A nanobody against a gammaproteobacterial DUF2750 protein

The starting design was a 120-residue nanobody modelled against a DUF2750 domain-containing protein from Gammaproteobacteria. It sat mainly on a helical stretch of the target, which it reached with all three complementarity-determining regions (CDRs). All structures and effects on binding described here were computed, and none was measured in a laboratory.

Target sequence: MTDSSVDPQANHDCFVREVRASGLVWGLQSDHGWAVCESVEYEETDVYVFWSTAEQAAIHCTDDWAGYTPASLKLDLFIDTWLAGMSEDGVLVGTNWDAELEGLEVEPSDLAEELLIDEYEEEDDDGPQDDDRDRP

Starting binder sequence: QVQLQESGGGLVQAGGSLRLSCAASGSFLVIELSGWYRQAPGKQRELLASIDYDGDTNYADSVKDRFTISRDNAKNTVYLQINSLKPEDTAVYYCNSDIQRPPGPLEDYWGQGTQVTVSS

Structure prediction before any mutation:
Amino acid sequence: MTDSSVDPQANHDCFVREVRASGLVWGLQSDHGWAVCESVEYEETDVYVFWSTAEQAAIHCTDDWAGYTPASLKLDLFIDTWLAGMSEDGVLVGTNWDAELEGLEVEPSDLAEELLIDEYEEEDDDGPQDDDRDRP
Amino acid sequence: QVQLQESGGGLVQAGGSLRLSCAASGSFLVIELSGWYRQAPGKQRELLASIDYDGDTNYADSVKDRFTISRDNAKNTVYLQINSLKPEDTAVYYCNSDIQRPPGPLEDYWGQGTQVTVSS
């Protein structure tokens, strides 16, 4: 039951889809920075967690993160500056983690590529395309 | 360490123009809010113009017809174009910026100032 309703890969795919559609990424912000936890996969590695909607982020403003507030980032800023800098820092990104803070830990550079590439491949077949096969 | 560096000041004739620059040193910086201030000898420092990350601007009434603030996020630089300069514009011009190195916190920085002197 819980396994069928909580799927880290499905949550990640939802993050990518919804963020691309809205142009916004949501995290939790305080005076001291953004919500972070330790990786379960790698020692001494930070994971910064983000959600595709304010509502999903807001459920986590409890316990250790009670003093945090949902805050949005524009997608272009997230890709060009946040993910690039986090890649340099060697930190990971959590995407649409569930209510128990379970989900995928992804490399910032891989996430940046996902956010940029998939839109391009789906539009190749259907636009007003220049079809060189018909114009030699 | 992040530092702000103003440039573009100098001596200029009345009616002339200058472009002041405020460049932040460092990689992967986000300049959230930036402002240009000036202080003439014996006067209080006054806010002239501000610009946020989205490009929304505000100007003091005394300068809004002559000064233009702008930004280039790729260069981490904020500009103040100052036109139709008058002797009363003579002052040290300072930039102030709220800067973040994500995902770290937002911090406030001041530049050292650049002198603008307008001769009659």
């Amino acid at each position: 039951m819980t396994d069928s309703s909580v799927d880290p890969q499905a949550n990640h795919d939802c993050f990518v889809r919804e963020v691309r559609a809205s142009g916004l990424v949501w995290g939790l912000q305080s005076d001291h920075g953004w919500a972070v936890c330790e990786s379960v996969e790698y020692e001494e590695t930070d994971v910064y967690v983000f959600w595709s909607t304010a509502e999903q982020a807001a459920i986590h403003c409890t316990d250790d993160w009670a003093g945090y507030t949902p805050a949005s980032l524009k997608l272009d800023l997230f890709i060009d500056t946040w993910l690039a800098g986090m890649s340099e820092d060697g930190v990971l990104v959590g995407t649409n983690w569930d209510a128990e803070l379970e989900g995928l830990e992804v490399e910032p550079s891989d996430l940046a590529e996902e956010l940029l590439i998939d839109e391009y491949e789906e539009e190749d077949d259907d636009g007003p395309q220049d079809d060189d096969r018909d114009r030699p | 360490q992040v530092q702000l560096q103003e440039s573009g000041g100098g001596l200029v004739q009345a009616g002339g123009s200058l472009r002041l620059s405020c460049a932040a040193s460092g990689s992967f910086l986000v300049i959230e809010l930036s402002g240009w201030y000036r202080q003439a000898p014996g006067k209080q420092r006054e806010l002239l113009a501000s610009i946020d990350y989205d490009g929304d601007t505000n100007y003091a009434d005394s300068v809004k017809d002559r000064f233009t603030i702008s930004r280039d996020n790729a260069k981490n630089t904020v500009y103040l174009q100052i036109n139709s300069l008058k002797p009363e514009d003579t002052a040290v011009y300072y930039c102030n910026s709220d800067i973040q190195r994500p995902p770290g916190p937002l911090e406030d920085y001041w530049g050292q100032g650049t002198q603008v002197t307008v001769s009659s």

Numbering is sequential along each chain and follows no antibody scheme. In the binder's CDR1, Phe28 lay against target Ala84, Gly85 and Glu88, and Val30 against target Leu77 and Thr81. In CDR2, Tyr53 also met target Leu77, while Asp54 formed a salt bridge with target Lys74. In CDR3, Gln100, Pro102 and Pro103 gathered around target Trp82, and Arg101 paired with target Glu88 and Asp89. This design was the first lead, and each trial was built on the current lead and compared with it.

With Phe28Leu/Pro103Gly/Gly104Ser in place in trial 1, the target was predicted to be engaged far worse than by the starting design. Binder Phe28 had rested on the helix, Pro103 had fitted against target Tyr48, Trp82 and Met86, and Gly104 had grazed target Trp34. The variant could not be placed reliably. Losing two rings and loosening CDR3 may both have mattered, but their effects could not be separated.

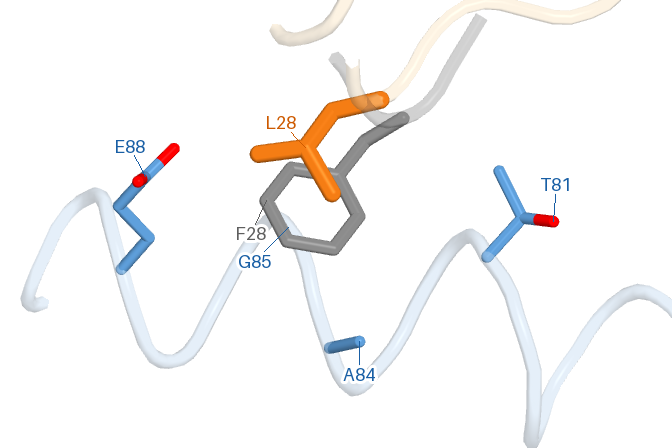
Phe28Leu is laid onto the earlier pose near target Thr81, Ala84, Gly85 and Glu88, with the old side chain gray, the new one orange and target residues blue. Each close-up shows one of several predicted models, with close polar atoms joined by dashes; a bond that most other predictions lack is treated as absent in the text.

In trial 2, the Phe28Arg variant's predicted affinity fell sharply. The ring's contacts with target Ala84, Gly85 and Glu88 gave way to an uncertain binding mode. Arginine might have seemed a match for the acidic residues nearby, but this pose apparently needed nonpolar packing there more than another positive charge.

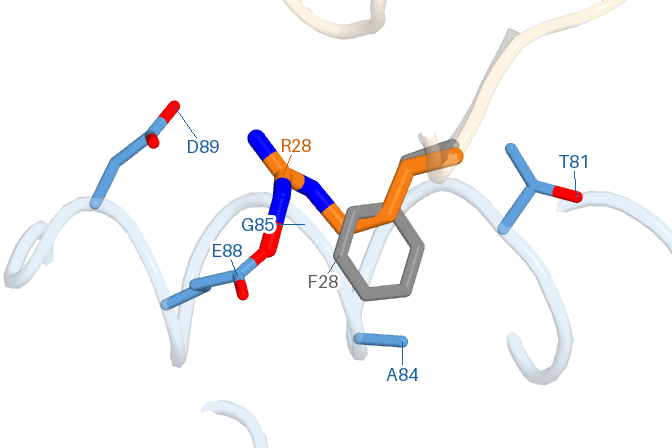
Phe28Arg is shown with target Thr81, Ala84, Gly85, Glu88 and Asp89.

The Tyr53Trp/Pro102Val/Pro103Ile variant of trial 3 showed much poorer modelled binding. Binder Tyr53 had touched target Leu77, and the two prolines had together covered target Tyr48, Thr81, Trp82 and Met86. No dependable complex emerged. Valine and isoleucine are hydrophobic but lack proline's backbone constraint, so CDR3 may have lost its shape, although the larger ring in CDR2 could also have contributed.

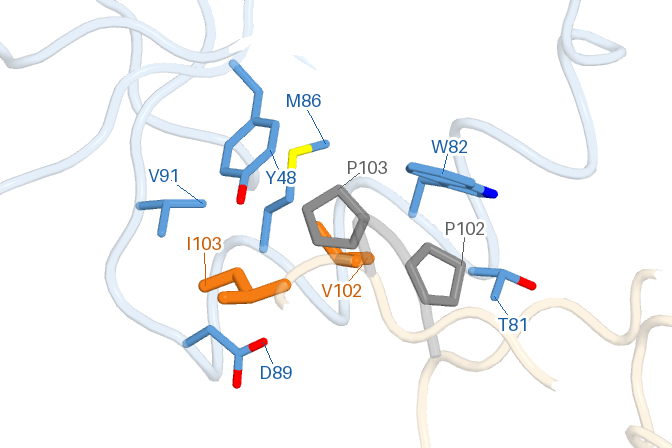
Pro102Val/Pro103Ile is shown with target Tyr48, Thr81, Trp82 and Met86.

For the binder in complex with the target, Leu29Ala in trial 4 was predicted to reduce affinity. This CDR1 leucine had only brushed target Thr81. Alanine made no lasting contact, while neighbouring binder Phe28 picked up Thr81. So small a contact hardly explained the loss, and the leucine may also have supported its own loop.

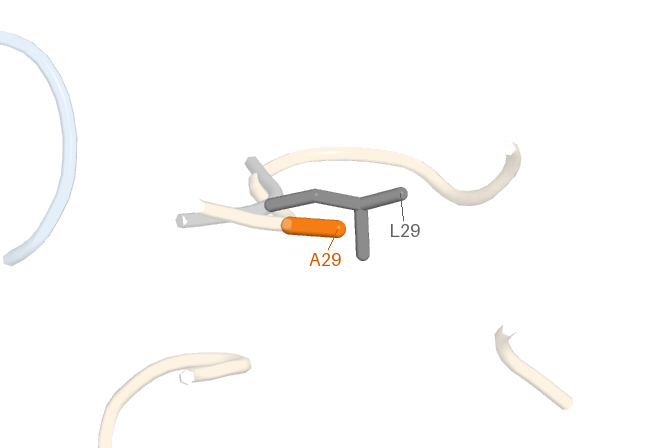
Leu29Ala is shown with no target residue close enough to be drawn.

Trial 5 put Arg101Asn on the binder, and computed affinity decreased relative to the current lead. The salt bridges to target Glu88 and Asp89 disappeared, and the short, neutral asparagine found no regular partner. The binder shifted, its Phe28 leaving target Ala84 and Glu88 for Trp82 and Met86. The charge pairing had probably helped hold the starting orientation.

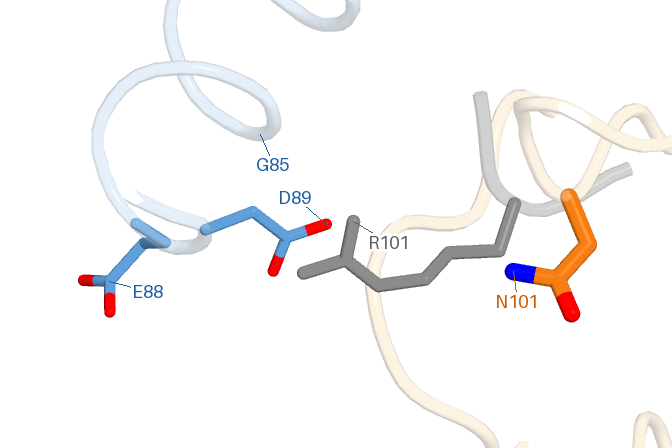
Arg101Asn is shown with target Gly85, Glu88 and Asp89.

Swapping in Gln100Val/Pro102Ala in trial 6 gave a much weaker predicted binder. Both new CDR3 residues still lay against target Trp82, although position 102 no longer reached target Thr81. These modest differences did not account for the size of the drop.

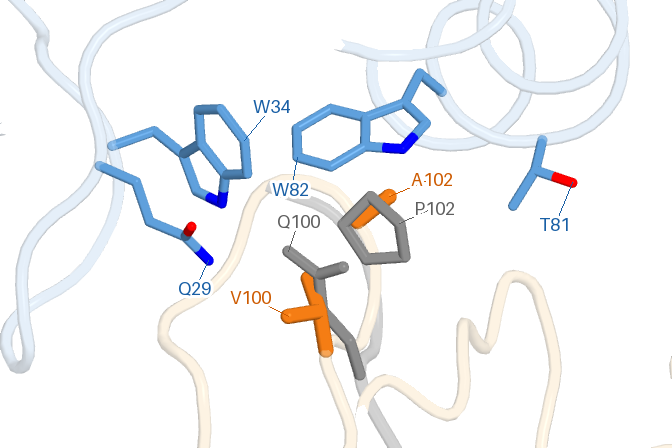
Gln100Val/Pro102Ala is shown with target Gln29, Trp34, Thr81 and Trp82.

With Pro103Ala/Gly104Trp in trial 7, the target was expected to be engaged far worse than by the current lead. The proline that had met target Tyr48, Trp82 and Met86 was trimmed, the glycine beside target Trp34 became bulky, and the binder found no convincing position. Proline restricts the backbone and glycine permits unusual turns, so either substitution could have distorted CDR3.

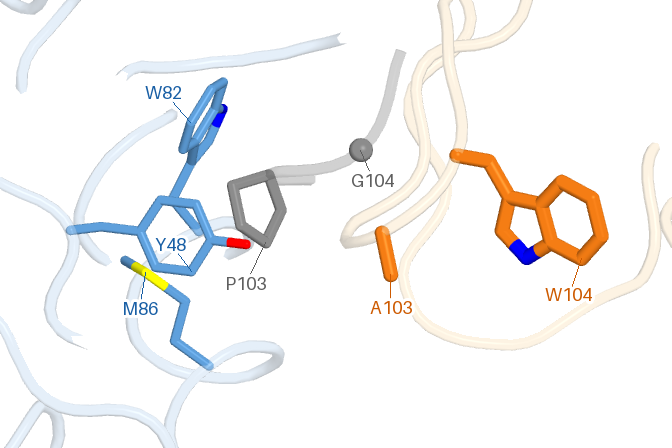
Pro103Ala/Gly104Trp is laid onto the earlier pose beside target Tyr48, Trp82 and Met86.

In trial 8, the Leu29Tyr/Val30Phe/Pro102Ala variant's predicted affinity increased, and it became the current lead. Where leucine had skimmed target Thr81, binder Tyr29 lay across Thr81, Trp82, Gly85 and Met86, hydrogen bonding to target Asp89 and the Met86 backbone. Binder Phe30 added target Trp82 to the contacts valine had made, whereas Ala102 gave up proline's packing and only grazed target Asp89.

Elsewhere, binder Pro103 gained a backbone-to-backbone hydrogen bond with target Trp34, and binder Phe28 left the helix. Tyrosine looked the likeliest contributor, with a ring for the nonpolar surface and a hydroxyl for its acidic edge, but this trial did not isolate it.

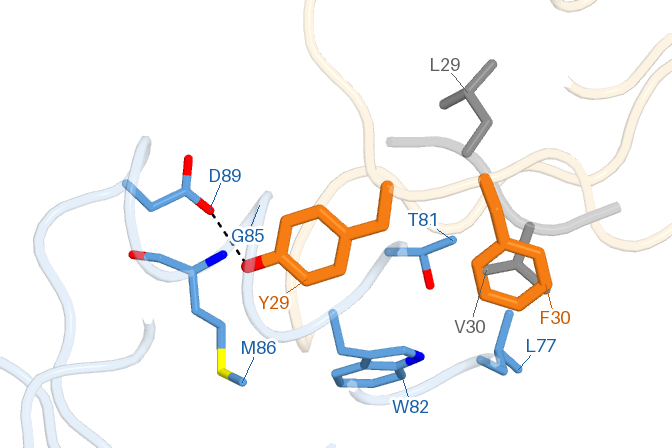
Leu29Tyr/Val30Phe is shown with target Leu77, Thr81, Trp82, Gly85, Met86 and Asp89.

The Asp54Trp variant of trial 9 showed better modelled binding and was carried forward. This CDR2 position exchanged its salt bridge with target Lys74 for packing against Lys74 and Leu77. Binder Tyr53 gained target Thr81, while Tyr29 settled against target Asp89 and lost its Thr81 contact and its bond to Met86. A broad ring against leucine and the hydrocarbon part of lysine was plausibly worth more than the charge pair, which had to compete with water.

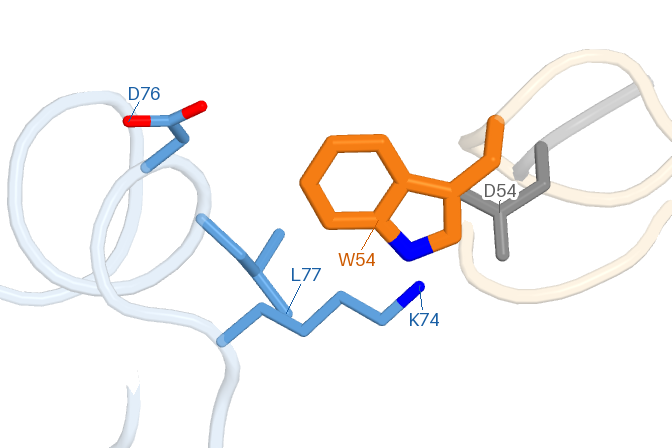
Asp54Trp is shown with target Lys74, Asp76 and Leu77.

In the modelled complex, Phe30Val/Gln100Asn/Pro103Gly in trial 10 was a strongly affinity-reducing change. Binder Phe30 had covered target Leu77 and Thr81, Gln100 had leaned on target Trp82, and Pro103 had combined nonpolar packing with its bond to target Trp34. The new arrangement was too uncertain to read. Glycine can still form backbone hydrogen bonds, but its flexibility may have left the loop poorly organised, and the other substitutions could have shared the blame.

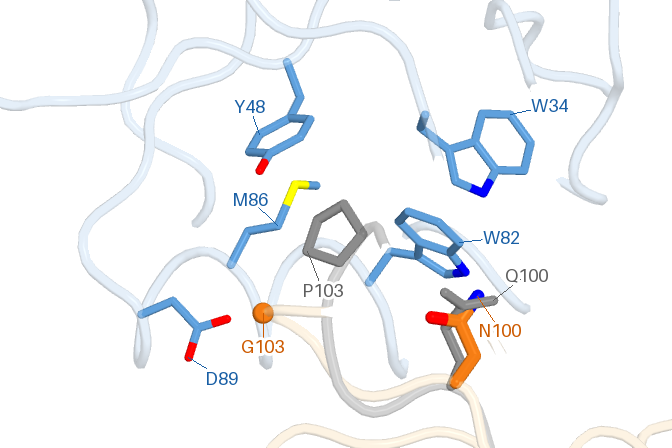
Gln100Asn/Pro103Gly is laid onto the earlier pose beside target Trp34, Tyr48, Trp82 and Met86.

Trial 11 introduced Tyr29Leu/Trp54Asp/Gln100Glu, and computed affinity decreased relative to the current lead. Binder Leu29 again scarcely reached target Thr81, and Asp54 recovered its salt bridge with target Lys74. Binder Glu100 stayed on target Trp82 and added a hydrogen bond to Trp34. The pose shifted, returning binder Phe28 to its original patch and breaking the Pro103 backbone bond. The regained contacts apparently could not replace those of the two aromatic residues.

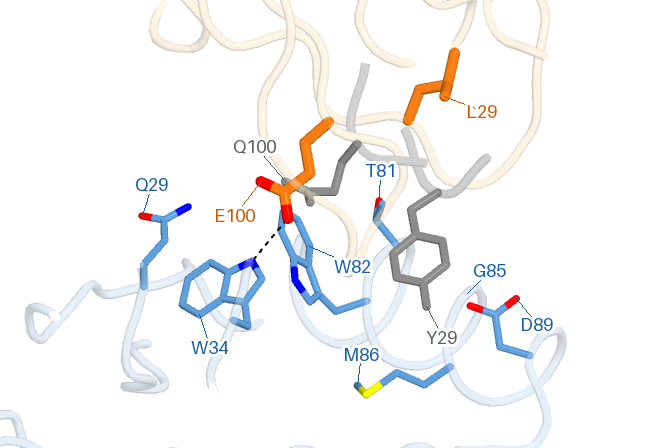
Tyr29Leu/Gln100Glu is shown with target Trp34, Thr81, Trp82, Met86 and Asp89.

Swapping in Phe30Leu/Trp54Phe in trial 12 left a weaker predicted binder. Binder Leu30 still met target Leu77 and Thr81, Phe54 still met target Lys74 and Leu77, and Tyr29 even regained its bond to the target Met86 backbone. The contacts offered no clear explanation, though the smaller ring at position 54 may have buried less surface.

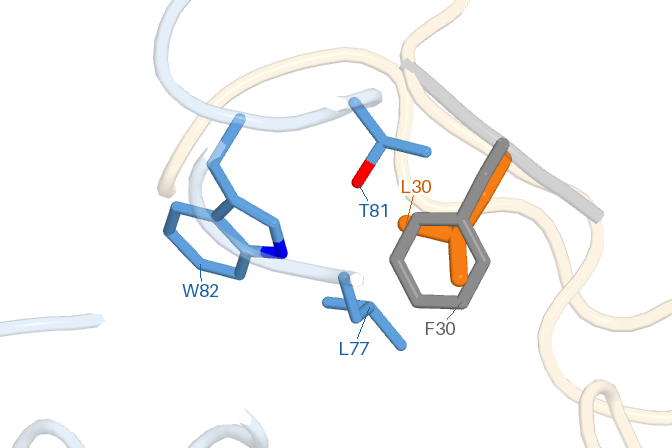
Phe30Leu is shown with target Leu77, Thr81 and Trp82.

With Tyr29Leu/Phe30Val/Glu32Tyr in CDR1, trial 13 was predicted to engage the target far worse than the current lead. It removed the tyrosine bonded to target Asp89, shrank the side chain over target Leu77 and Thr81, and replaced a glutamate that had no persistent contact. No trustworthy pose remained. Loss of binder Tyr29 was a reasonable suspect, though not the only possible one.

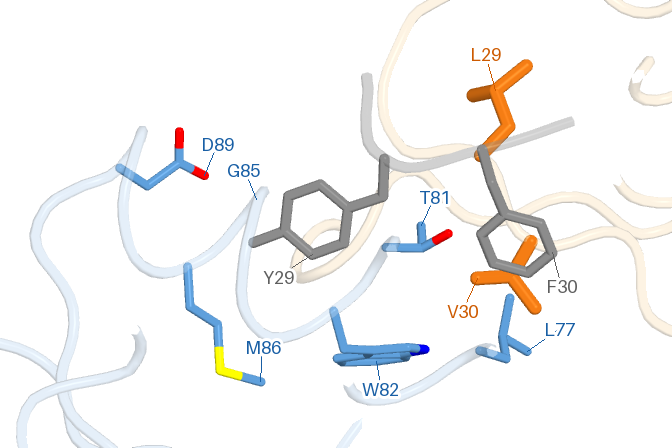
Tyr29Leu/Phe30Val is shown with target Leu77, Thr81, Trp82, Met86 and Asp89.

In trial 14, the Phe28Tyr variant's computed affinity dropped steeply. Binder Phe28 had no stable target contact in the current lead, and tyrosine made none either. The interface contacts therefore did not explain why one added hydroxyl cost so much. An effect on the conformation of CDR1 was one possibility.

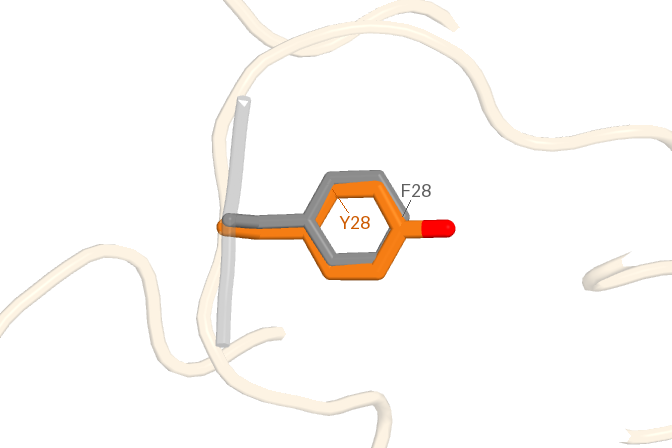
Phe28Tyr is shown with no target residue near enough to be drawn.

The Tyr29Leu variant of trial 15 showed far poorer predicted binding. Binder Tyr29 had spanned target Trp82, Gly85, Met86 and Asp89 and hydrogen bonded to the last, whereas with leucine the binder could not be placed with confidence. This single substitution showed how much the current lead depended on tyrosine, probably through both ring and hydroxyl. Leucine had been compatible with the starting design and trial 11, where binder Phe28 occupied the helix instead.

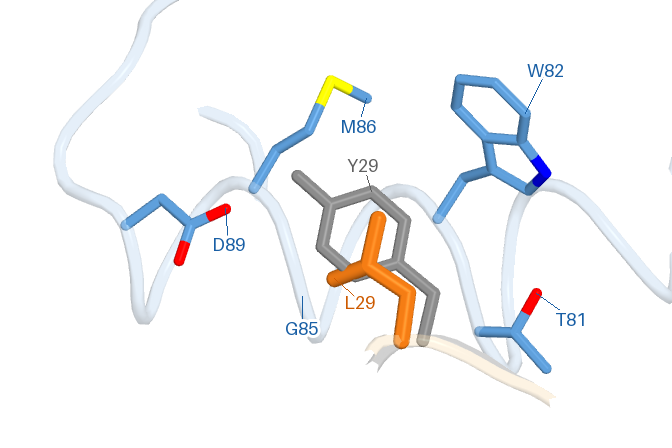
Tyr29Leu is laid onto the earlier pose beside target Thr81, Trp82, Gly85, Met86 and Asp89.

For the complex in trial 16, Phe30Val/Ala102Pro was predicted to enhance affinity, and both reversions entered the current lead. Binder Val30 kept target Leu77 and Thr81. Where alanine had grazed target Asp89, Pro102 nestled against Tyr48 and Trp82, while binder Pro103 released target Trp82 and Met86. New hydrogen bonds joined binder Trp54 to target Asp76 and binder Gln100 to target Trp34, and binder Pro105 gained target Gly33. Proline may have stiffened CDR3 in a better-fitting shape, although its share could not be separated from valine's.

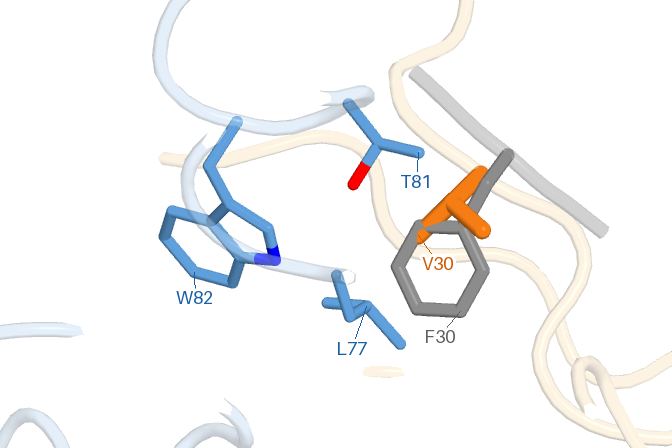
Phe30Val is shown with target Leu77, Thr81 and Trp82.

Trial 17 placed Pro102Met/Pro105Gln on the binder, and expected affinity fell far below that of the current lead. Binder Pro102 had rested on target Tyr48 and Trp82, and Pro105 on the target loop of Asp31, His32 and Gly33. The variant had no well-defined pose. The flexible replacements probably sacrificed compact packing, backbone constraint or both.

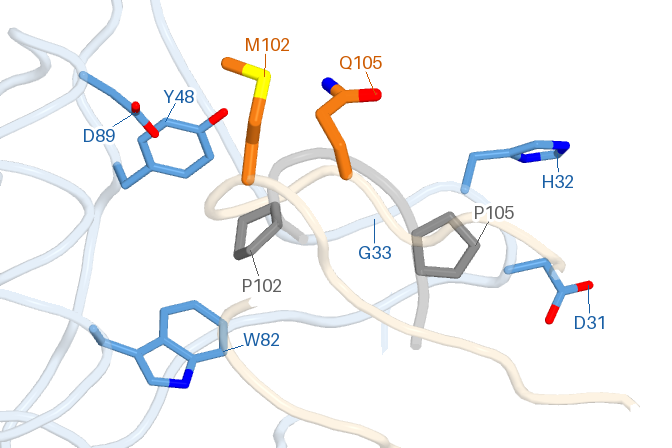
Pro102Met/Pro105Gln is shown with target Asp31, His32, Gly33, Tyr48 and Trp82.

The best design overall came from trial 16. It differed from the start only by Leu29Tyr/Asp54Trp, yet was predicted to bind far better, with a confidently modelled interface.

Final binder sequence: QVQLQESGGGLVQAGGSLRLSCAASGSFYVIELSGWYRQAPGKQRELLASIDYWGDTNYADSVKDRFTISRDNAKNTVYLQINSLKPEDTAVYYCNSDIQRPPGPLEDYWGQGTQVTVSS

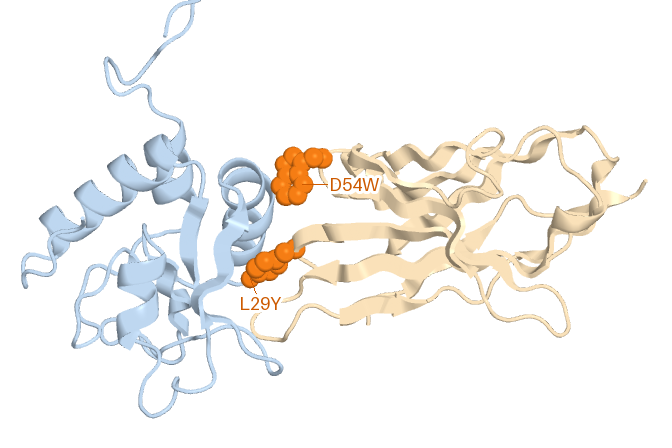
The whole final complex is shown with the target pale blue, the binder pale orange and the side chains that differ from the start as orange spheres.

The predictions favored a binder with two aromatic anchors along the target's helical surface. Tyrosine at binder position 29 covered target Trp82, Gly85 and Met86 and bonded to Asp89, while tryptophan at position 54 covered target Lys74 and Leu77 and bonded to Asp76. Between them, a small hydrophobic Val30 sufficed alongside binder Tyr53 to cover target Leu77 and Thr81. In CDR3, the favored arrangement had Gln100 against target Trp34 and Trp82, with prolines at 102, 103 and 105 running from target Trp82 and Tyr48 to the loop at residues 31 to 34.

The predictions disfavored replacing either anchor and generally disfavored removing the prolines, although those were only changed alongside other residues. They also argued against replacing binder Phe28, even when it made no target contact, and against exchanging Arg101 for a short neutral residue, at least in the starting pose.